# Antibody Fv design against a tick BEN domain-containing protein

Target, a BEN domain-containing protein from Ixodidae (possibly a single domain): MQVHLGSDIHIPADKWQRLIDEPKDTLFVRKAAKAIWGLQNLYNRSITGTACRRYLYKGGGPGTSVKKALTPTKLQALKSAFEQHLEKYPSKVQNTKRRSNVNRYLADMLKVLKR

Starting Fv: VH: EVQLQESGPSLVKPSQTLSLTCSVTGDSGSRLFLSWIRKFPGNKLEYMGYIFPGGTTNYHPSLKSRISITRDTSKNQYYLQLNSVTTEDTATYYCASFNLDVWGAGTTVTVSS VL: DIVLTQSPATLSVTPGDSVSLSCRASQSVRDYLHWYQQKSHESPRLLIKYASTLESGIPSRFSGSGSGTDFTLSINSVETEDFGMYFCQQRLSSPWTFGGGTKLEIK

Structure prediction before any mutation:
């Protein structure tokens, strides 16, 4: 059984069950990203796609010159999933602030996966 | 805190369409994954299906030809339609969260001529 | 479909007794097995998720064990409010299915 997150993006229902039971914002975002992209597809990615000027000038090798953006439909699916998390786990922090942190949590996770 | 309440007719005639509403109140809004479950006489529970906030659905295979789960985001309401009912569809109907950790009070529907 | 067989169908006990309710799956559901209580005129209430994790707000006298195909719900020192129906549910394989229930009643 698959859970559809919109735009034909889906994850296995067993993974969604565990995911939606995660109360912490940062951990939810990390687990959701792994479920939506797969760990292998998160290496050498950035949210918007950026080139590191230093790597370009050094004649940078494959994977060190340009970071490919996260797939926009998958990013939207993650943000849609995060809305479910917000509804389940109210917080003293306003939801607008919590939403604004999603890209930061993703960026931090992608940085740790950097090779 | 999320609260769920089912509403609709308590009596439906065979061959007609059963239509139920789930109203959502509390801290969360119209963006829940919402499930429909029914309990038959004799204490048998059946998971009927769910709807994702983007409008996609998943249905029990035995019901797929007759069931429709929809929503109205402006009203925080979810709807169950079950077409061509028979007396075998007599049950108490519940709406619930996806992981079934929050349930509505239930509404009993009798299908009888 | 994965069939969940609950036994016994009815269990008659005196308050203070300790009891175990069985749920057997026709094929492995790993730990995607959940337990619900339903009292007369109430909606079901989640007790145990993922075979052994106690849901928030559920008294510690409830516990769950098992994995794969054999699962047990245990109630240590049954209280008068515990009488009612108990259902297991699997959510690993579609369609998601419930057991037939065990009625816990006063002796």
């Amino acid at each position: 059984m698959q859970v559809h997150l919109g735009s034909d993006i889906h994850i296995p229902a067993d993974k969604w069950q565990r995911l939606i039971d995660e109360p912490k914002d940062t951990l939810f975002v990390r687990k959701a990203a792994k479920a939506i992209w797969g760990l292998q597809n998160l290496y050498n990615r950035s949210i918007t796609g950026t080139a590191c000027r230093r790597y370009l000038y050094k004649g940078g090798g494959p994977g060190t010159s340009v970071k490919k953006a996260l797939t926009p439909t998958k990013l939207q699916a993650l943000k849609s999933a995060f809305e479910q998390h917000l509804e389940k786990y109210p917080s003293k922090v306003q939801n607008t602030k919590r939403r604004s942190n999603v890209n930061r949590y993703l960026a931090d996770m992608l940085k740790v996966l950097k090779r | 805190e999320v609260q769920l309440q089912e509403s609709g007719p308590s009596l439906v005639k065979p061959s007609q369409t059963l239509s139920l509403t789930c109203s959502v109140t509390g801290d969360s809004g119209s963006r829940l994954f919402l499930s429909w479950i029914r309990k038959f006489p004799g204490n048998k529970l059946e998971y009927m299906g769910y709807i994702f906030p983007g409008g996609t659905t998943n249905y029990h295979p035995s019901l797929k030809s007759r069931i429709s789960i929809t929503r109205d985001t402006s009203k925080n309401q979810y709807y169950l339609q079950l077409n061509s009912v028979t007396t075998e569809d007599t049950a108490t109907y519940y709406c619930a969260s996806f992981n079934l950790d929050v349930w509505g009070a239930g509404t009993t529907v009798t299908v009888s001529s | 479909d994965i069939v969940l067989t609950q036994s016994p169908a009815t269990l008659s006990v005196t308050p203070g007794d300790s009891v175990s309710l069985s749920c057997r799956a026709s094929q492995s559901v790993r730990d995607y097995l959940h337990w619900y209580q339903q009292k007369s005129h109430e909606s079901p209430r989640l007790l145990i998720k993922y075979a052994s994790t106690l849901e928030s707000g559920i008294p510690s006298r409830f516990s769950g064990s098992g994995s794969g195909t054999d699962f047990t719900l245990s109630i240590n020192s049954v209280e008068t409010e515990d009488f009612g129906m108990y259902f297991c549910q699997q959510r690993l394989s579609s369609p998601w299915t419930f057991g037939g229930g065990t009625k816990l009643e006063i002796k």

Numbering is sequential along each chain. H: and L: mark the antibody's heavy and light chains, and unprefixed residues belong to the target. All structures and binding effects were computed, not measured.

The site comprised the N-terminal segment from Met1 to Gly6 and helical stretches around Asp14 to Asp21 and Glu83 to Lys88. In the starting model, CDR-H2 and CDR-L3 met the N-terminus, CDR-H3, CDR-L1 and CDR-L2 surrounded Gln17, and CDR-H1 reached Gln84 and Glu87. Each variant was compared with the parent, the best design up to that point.

Variant 1. With H:Y50F, L:Y32F and L:S94A in place, the binder was predicted to outbind the parent. Removing the hydroxyls cost H:Tyr50 its hydrogen bond to the Gln2 backbone and L:Tyr32 its bond to the Asp14 backbone. H:Phe50 still packed on Met1, which L:Ala94 only grazed, while L:Phe32 added Arg18 to its packing on Asp14 and Gln17. Nonpolar contact may have mattered more here than those bonds. All three mutations were carried forward.

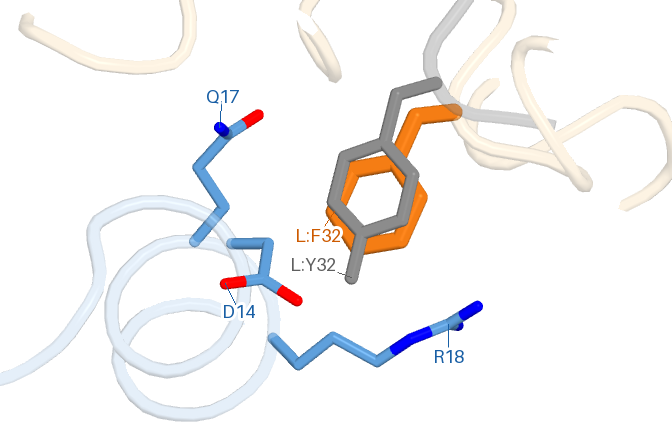
L:Y32F beside Asp14, Gln17 and Arg18, with the old side chain gray, the new one orange and target residues blue. Dashes in these pictures mark polar contacts in a single prediction; some don't hold up in repeat predictions, and the text doesn't count them.

Variant 2. The mutations were H:S28R, H:F98Y and L:D31E, and the predicted verdict was strongly destabilizing for binding. No reliable pose emerged. In the parent, H:Ser28 brushed Glu87, H:Phe98 packed on Trp16 and Gln17, and L:Asp31 formed a salt bridge with Arg18. A hydroxyl near Trp16 or a longer acid at Arg18 may have fitted poorly, but the causes could not be separated.

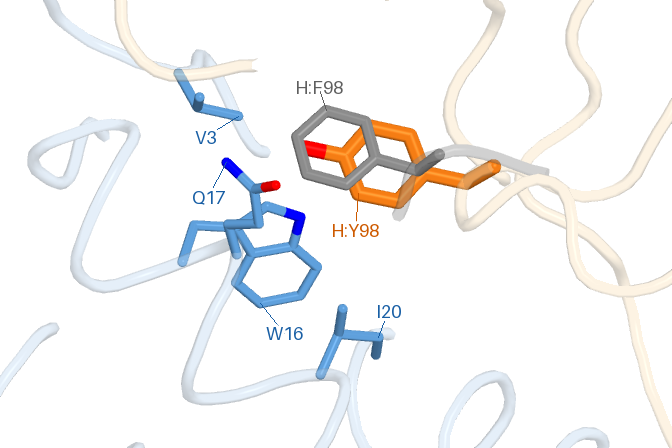
H:F98Y with Val3, Trp16, Gln17 and Ile20.

Variant 3. The computed effect of H:N99W and H:D101E on binding was highly detrimental. The model could not place this Fv with confidence. H:Asn99 had hydrogen-bonded to the Gln17 backbone and Asp21, an arrangement a bulky indole would be unlikely to reproduce. Glutamate kept the charge that paired H:Asp101 with Lys88, but also the charge that could repel nearby Asp21.

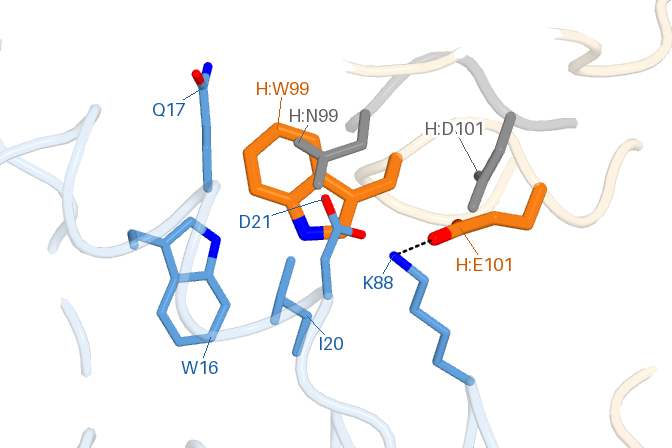
H:N99W and H:D101E with Gln17, Ile20, Asp21 and Lys88.

Variant 4. Relative to the parent, H:N99G, L:F32L and L:R91F made the Fv a much poorer predicted binder. Its pose was uncertain. All three original residues had contacted Gln17, including L:Arg91 through packing and both backbone and side-chain hydrogen bonds. Removing two polar side chains and an aromatic ring together probably left Gln17 poorly supported.

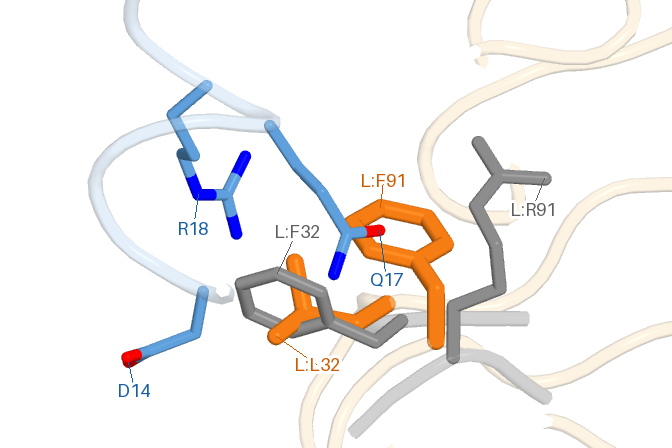
L:F32L and L:R91F near Asp14, Gln17 and Arg18, with the variant laid onto the parent's pose.

Variant 5. With H:L32K, H:P53R and L:R91Y, the binder appeared in the model to underperform the parent by a wide margin. No convincing complex formed. H:Leu32 had lightly touched Gln84 and Glu87, and H:Pro53 had packed on Gln84, so positive charge near this acidic helix brought no evident rescue. Tyrosine may also have been unable to reproduce the bonding of L:Arg91 to Gln17.

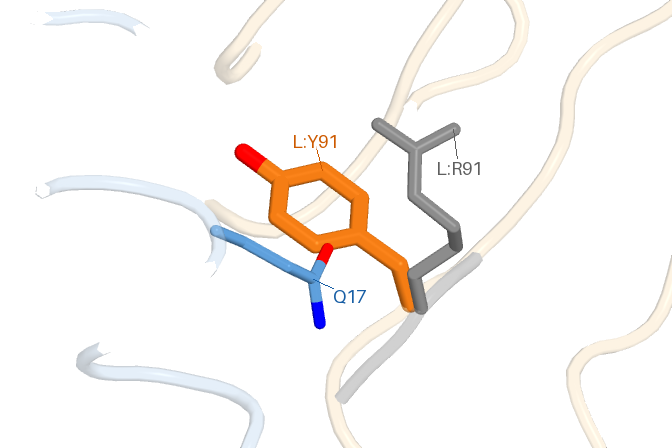
L:R91Y beside Gln17, with the variant superposed on the parent's pose.

Variant 6. For H:R31K, H:N58L and H:F98Y, the computed verdict was sharply destabilizing for binding. H:Lys31 packed on Glu87 but lacked the arginine's salt bridge to Glu83 and backbone hydrogen bond to Gln84, and H:Phe52 lost its packing on His4. H:Leu58 still met Met1, and H:Tyr98 still met Trp16 and Gln17. The lost contacts may have contributed, although H:F98Y, shared with variant 2, was also suspect.

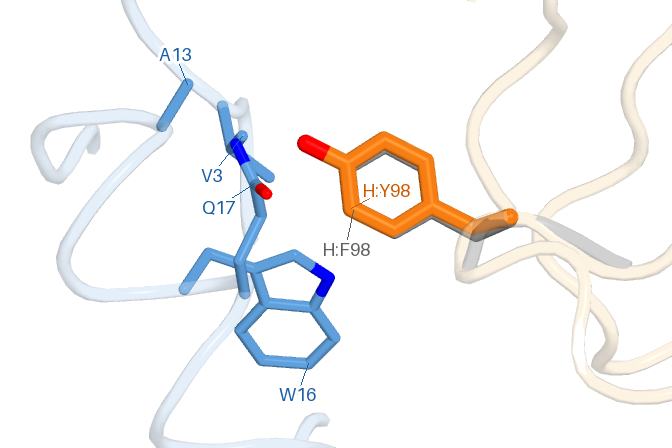
H:F98Y with Val3, Ala13, Trp16 and Gln17.

Variant 7. The predicted effect of L:F32W and L:W96L on binding was severely detrimental. The binding mode was left unresolved. Tryptophan may have crowded the space L:Phe32 filled against Asp14, Gln17 and Arg18, while leucine offered Met1 less surface than L:Trp96 had.

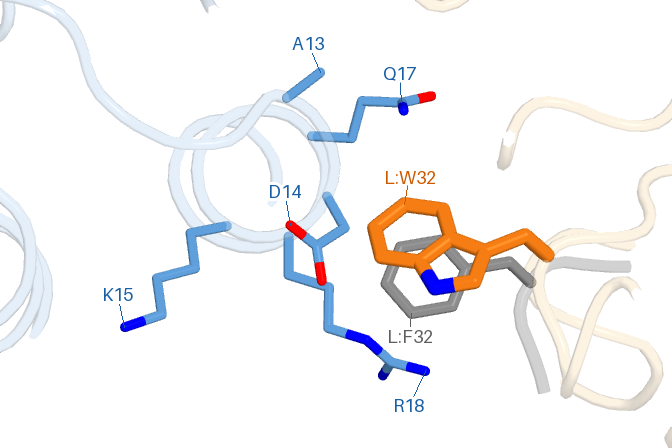
L:F32W beside the target stretch from Ala13 to Arg18.

Variant 8. H:F33Y, L:F32Q and L:Y50P made the Fv a far poorer modelled binder than the parent. It had no dependable pose. H:Phe33 had packed on Val3, Trp16 and Gln84, and tyrosine retained its ring. The light-chain mutations were more drastic, removing both rings that lay against Arg18. Proline also lacked the hydroxyl for the bonds L:Tyr50 had made to Asp21 and the backbone of Gln17 and Arg18.

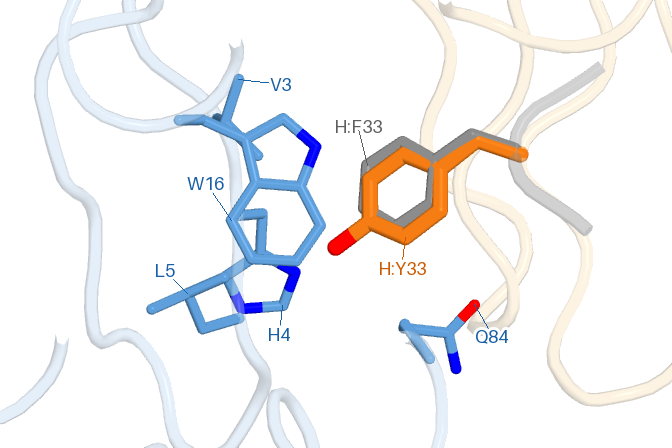
H:F33Y near Val3, His4, Trp16 and Gln84, with the variant overlaid on the parent's pose.

Variant 9. Carrying H:F33Y, H:F50Y and H:N99Q, the binder was predicted to fall far short of the parent. H:Tyr33 kept its packing and added a hydrogen bond to the His4 backbone. The restored H:Tyr50 bonded to the Gln2 backbone but no longer packed on Met1. H:Gln99 kept the Gln17 backbone bond and packed on Gln17 and Ile20, but lost the bond to Asp21. Packing of H:Pro53 on Gln84 and H:Phe98 on Gln17 also disappeared. These losses plausibly outweighed the gains.

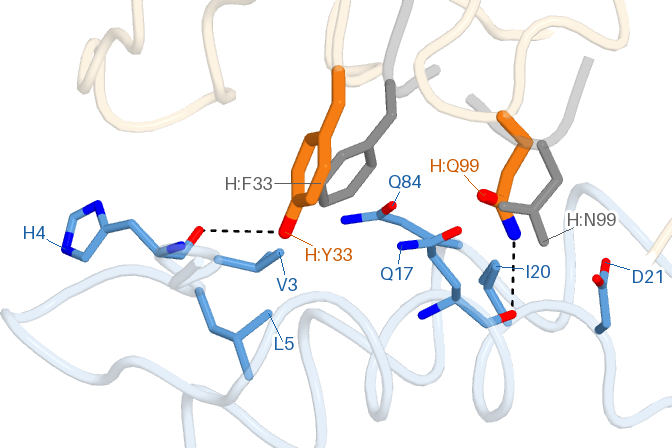
H:F33Y and H:N99Q with Val3, His4, Gln17, Ile20, Asp21 and Gln84.

Variant 10. The mutations were H:G26S and H:F33Y, and the predicted verdict was stabilizing for binding. H:Ser26 hydrogen-bonded to Glu87, where glycine had made no steady contact, and H:Ser28 and H:Val2 also engaged Glu87. H:Tyr33 again added the His4 backbone bond without losing packing, and H:Phe98 reached Val3. Small hydroxyl donors seemed to suit the Glu87 carboxylate. The result also suggested that the other mutations in variants 8 and 9 had caused those declines. Both mutations joined the parent.

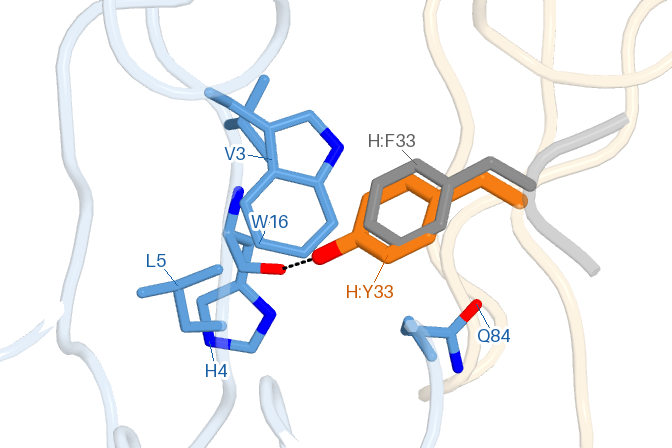
H:F33Y with Val3, His4, Leu5, Trp16 and Gln84.

Variant 11. The modelled effect of H:R31Y, H:L34W and H:P53Y on binding was favorable. H:Tyr31 packed on Gln84 and Glu87, replacing the arginine's backbone bond to Gln84. H:Ser30 gained packing and a hydrogen bond at Glu83, and the H:Ser28 backbone bonded to Glu87, although H:Tyr33, H:Phe52 and L:Tyr50 each lost some packing. Neither H:Trp34 nor H:Tyr53 touched the target steadily, so contacts did not explain any role they had. CDR-H1 may have settled better against the helix. All three were retained.

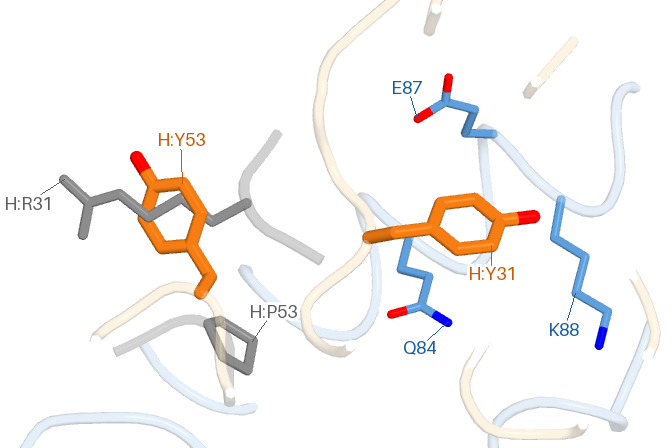
H:R31Y and H:P53Y with Gln84, Glu87 and Lys88, the previous binder laid onto the new pose.

Variant 12. Relative to the parent, H:D27E and H:S30G made the Fv a roughly equivalent predicted binder. H:Glu27 kept the backbone bond to Glu87, which needed no particular side chain. H:Gly30 gave up the serine's Glu83 contacts and side-chain bond to Glu87, but kept its backbone bond there and gained one to the Gln84 backbone. H:Gly29 also bonded to Glu87, and H:Tyr31 packed on Lys88. Gains and losses apparently balanced, and the parent was unchanged.

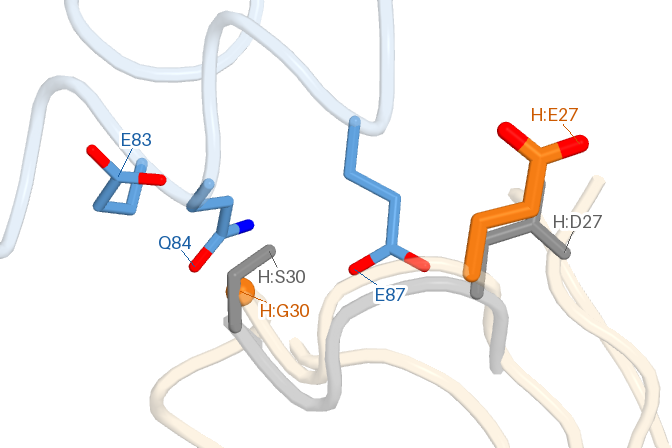
H:S30G and H:D27E with Glu83, Gln84 and Glu87.

Variant 13. With H:S28A, H:Y33E and L:A94I in place, the binder was expected to underperform the parent badly. No trustworthy pose was found. Alanine removed a hydroxyl that had bonded to Glu87, and isoleucine added bulk beside Met1. Glutamate replaced the ring against Val3 and Trp16 with a charge, probably a poor match for that nonpolar patch.

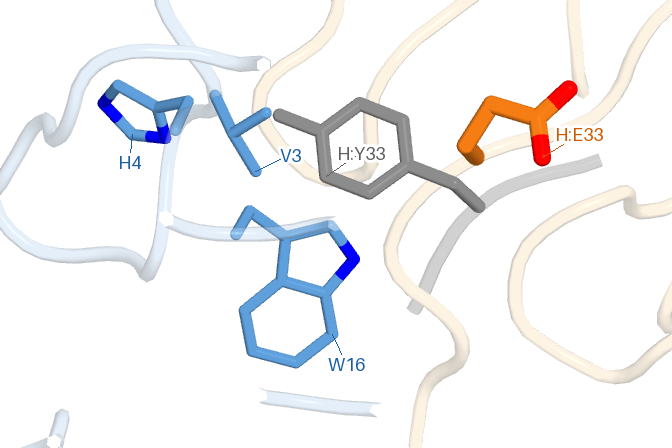
H:Y33E with Val3, His4 and Trp16.

Variant 14. For H:L32Y, L:D31E and L:R91K, the modelled verdict was heavily destabilizing for binding. The complex could not be modelled confidently. H:Leu32 had by now come to pack on Trp16, where tyrosine may have been too large. The other mutations preserved charge but changed length or shape, suggesting that charge alone might not sustain the contacts with Arg18 and Gln17.

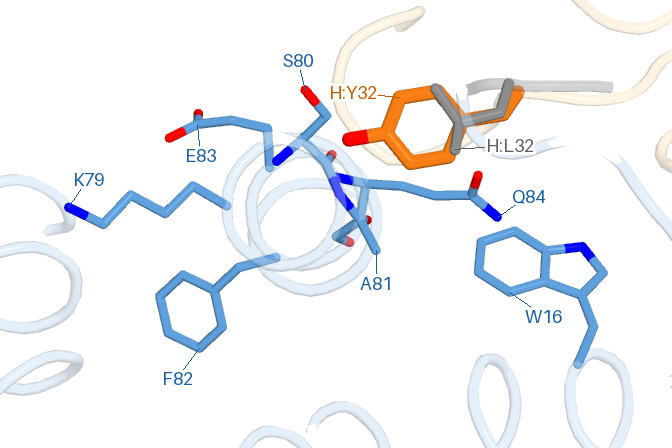
H:L32Y near Trp16 and the stretch from Lys79 to Gln84, with the variant placed on the parent's pose.

Variant 15. The computed effect of H:F50L, L:Y50L and L:L92F on binding was very detrimental. The pose again remained uncertain. Leucines replaced the ring on Met1 and the tyrosine that had packed on Arg18 and bonded to Asp21 and the Gln17 backbone. L:Phe92 enlarged a residue that had only skimmed Asp14. The loss of aromatic surface and hydrogen bonding was a plausible cause.

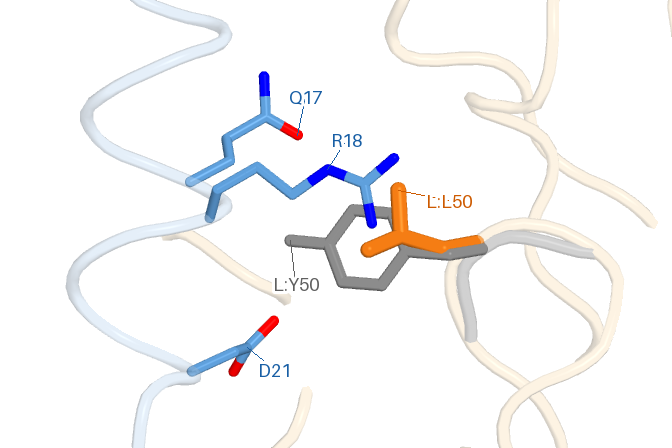
L:Y50L near Gln17, Arg18 and Asp21, with the variant aligned to the parent's pose.

Variant 11 was the best design overall, with a confidently modelled interface and far better predicted binding than the start. It carried H:G26S, H:R31Y, H:F33Y, H:L34W, H:Y50F, H:P53Y, L:Y32F and L:S94A.

Final Fv: VH: EVQLQESGPSLVKPSQTLSLTCSVTSDSGSYLYWSWIRKFPGNKLEYMGFIFYGGTTNYHPSLKSRISITRDTSKNQYYLQLNSVTTEDTATYYCASFNLDVWGAGTTVTVSS VL: DIVLTQSPATLSVTPGDSVSLSCRASQSVRDFLHWYQQKSHESPRLLIKYASTLESGIPSRFSGSGSGTDFTLSINSVETEDFGMYFCQQRLSAPWTFGGGTKLEIK

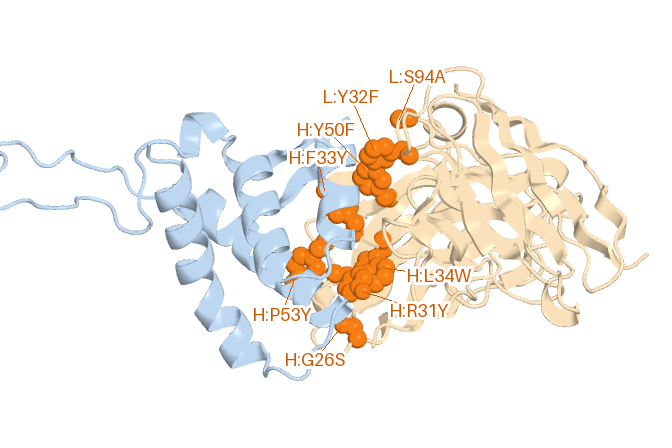
The final complex, with the target pale blue, the binder pale orange and side chains that differ from the start as orange spheres.

No mutation was tested alone, so these preferences are inferences. Around Gln17, Arg18 and Asp21, the predictions favored the polar set of H:Asn99, L:Arg91, L:Tyr50 and L:Asp31, with a phenyl ring at L:32. On the nonpolar surface of Met1, Val3 and Trp16, they favored H:Phe50, L:Trp96, H:Phe98, H:Leu32 and H:Tyr33, whose hydroxyl also reached the His4 backbone. At Glu87, they favored serine hydroxyls and backbone donors from CDR-H1, with H:Tyr31 packed alongside, while H:27 and H:30 tolerated change together.

The predictions argued against replacing the interface rings with aliphatic or charged side chains, enlarging H:Leu32 or L:Phe32, and altering the polar set. Even the conservative H:N99Q, H:F98Y, L:D31E and L:R91K appeared only in variants with much poorer predicted binding.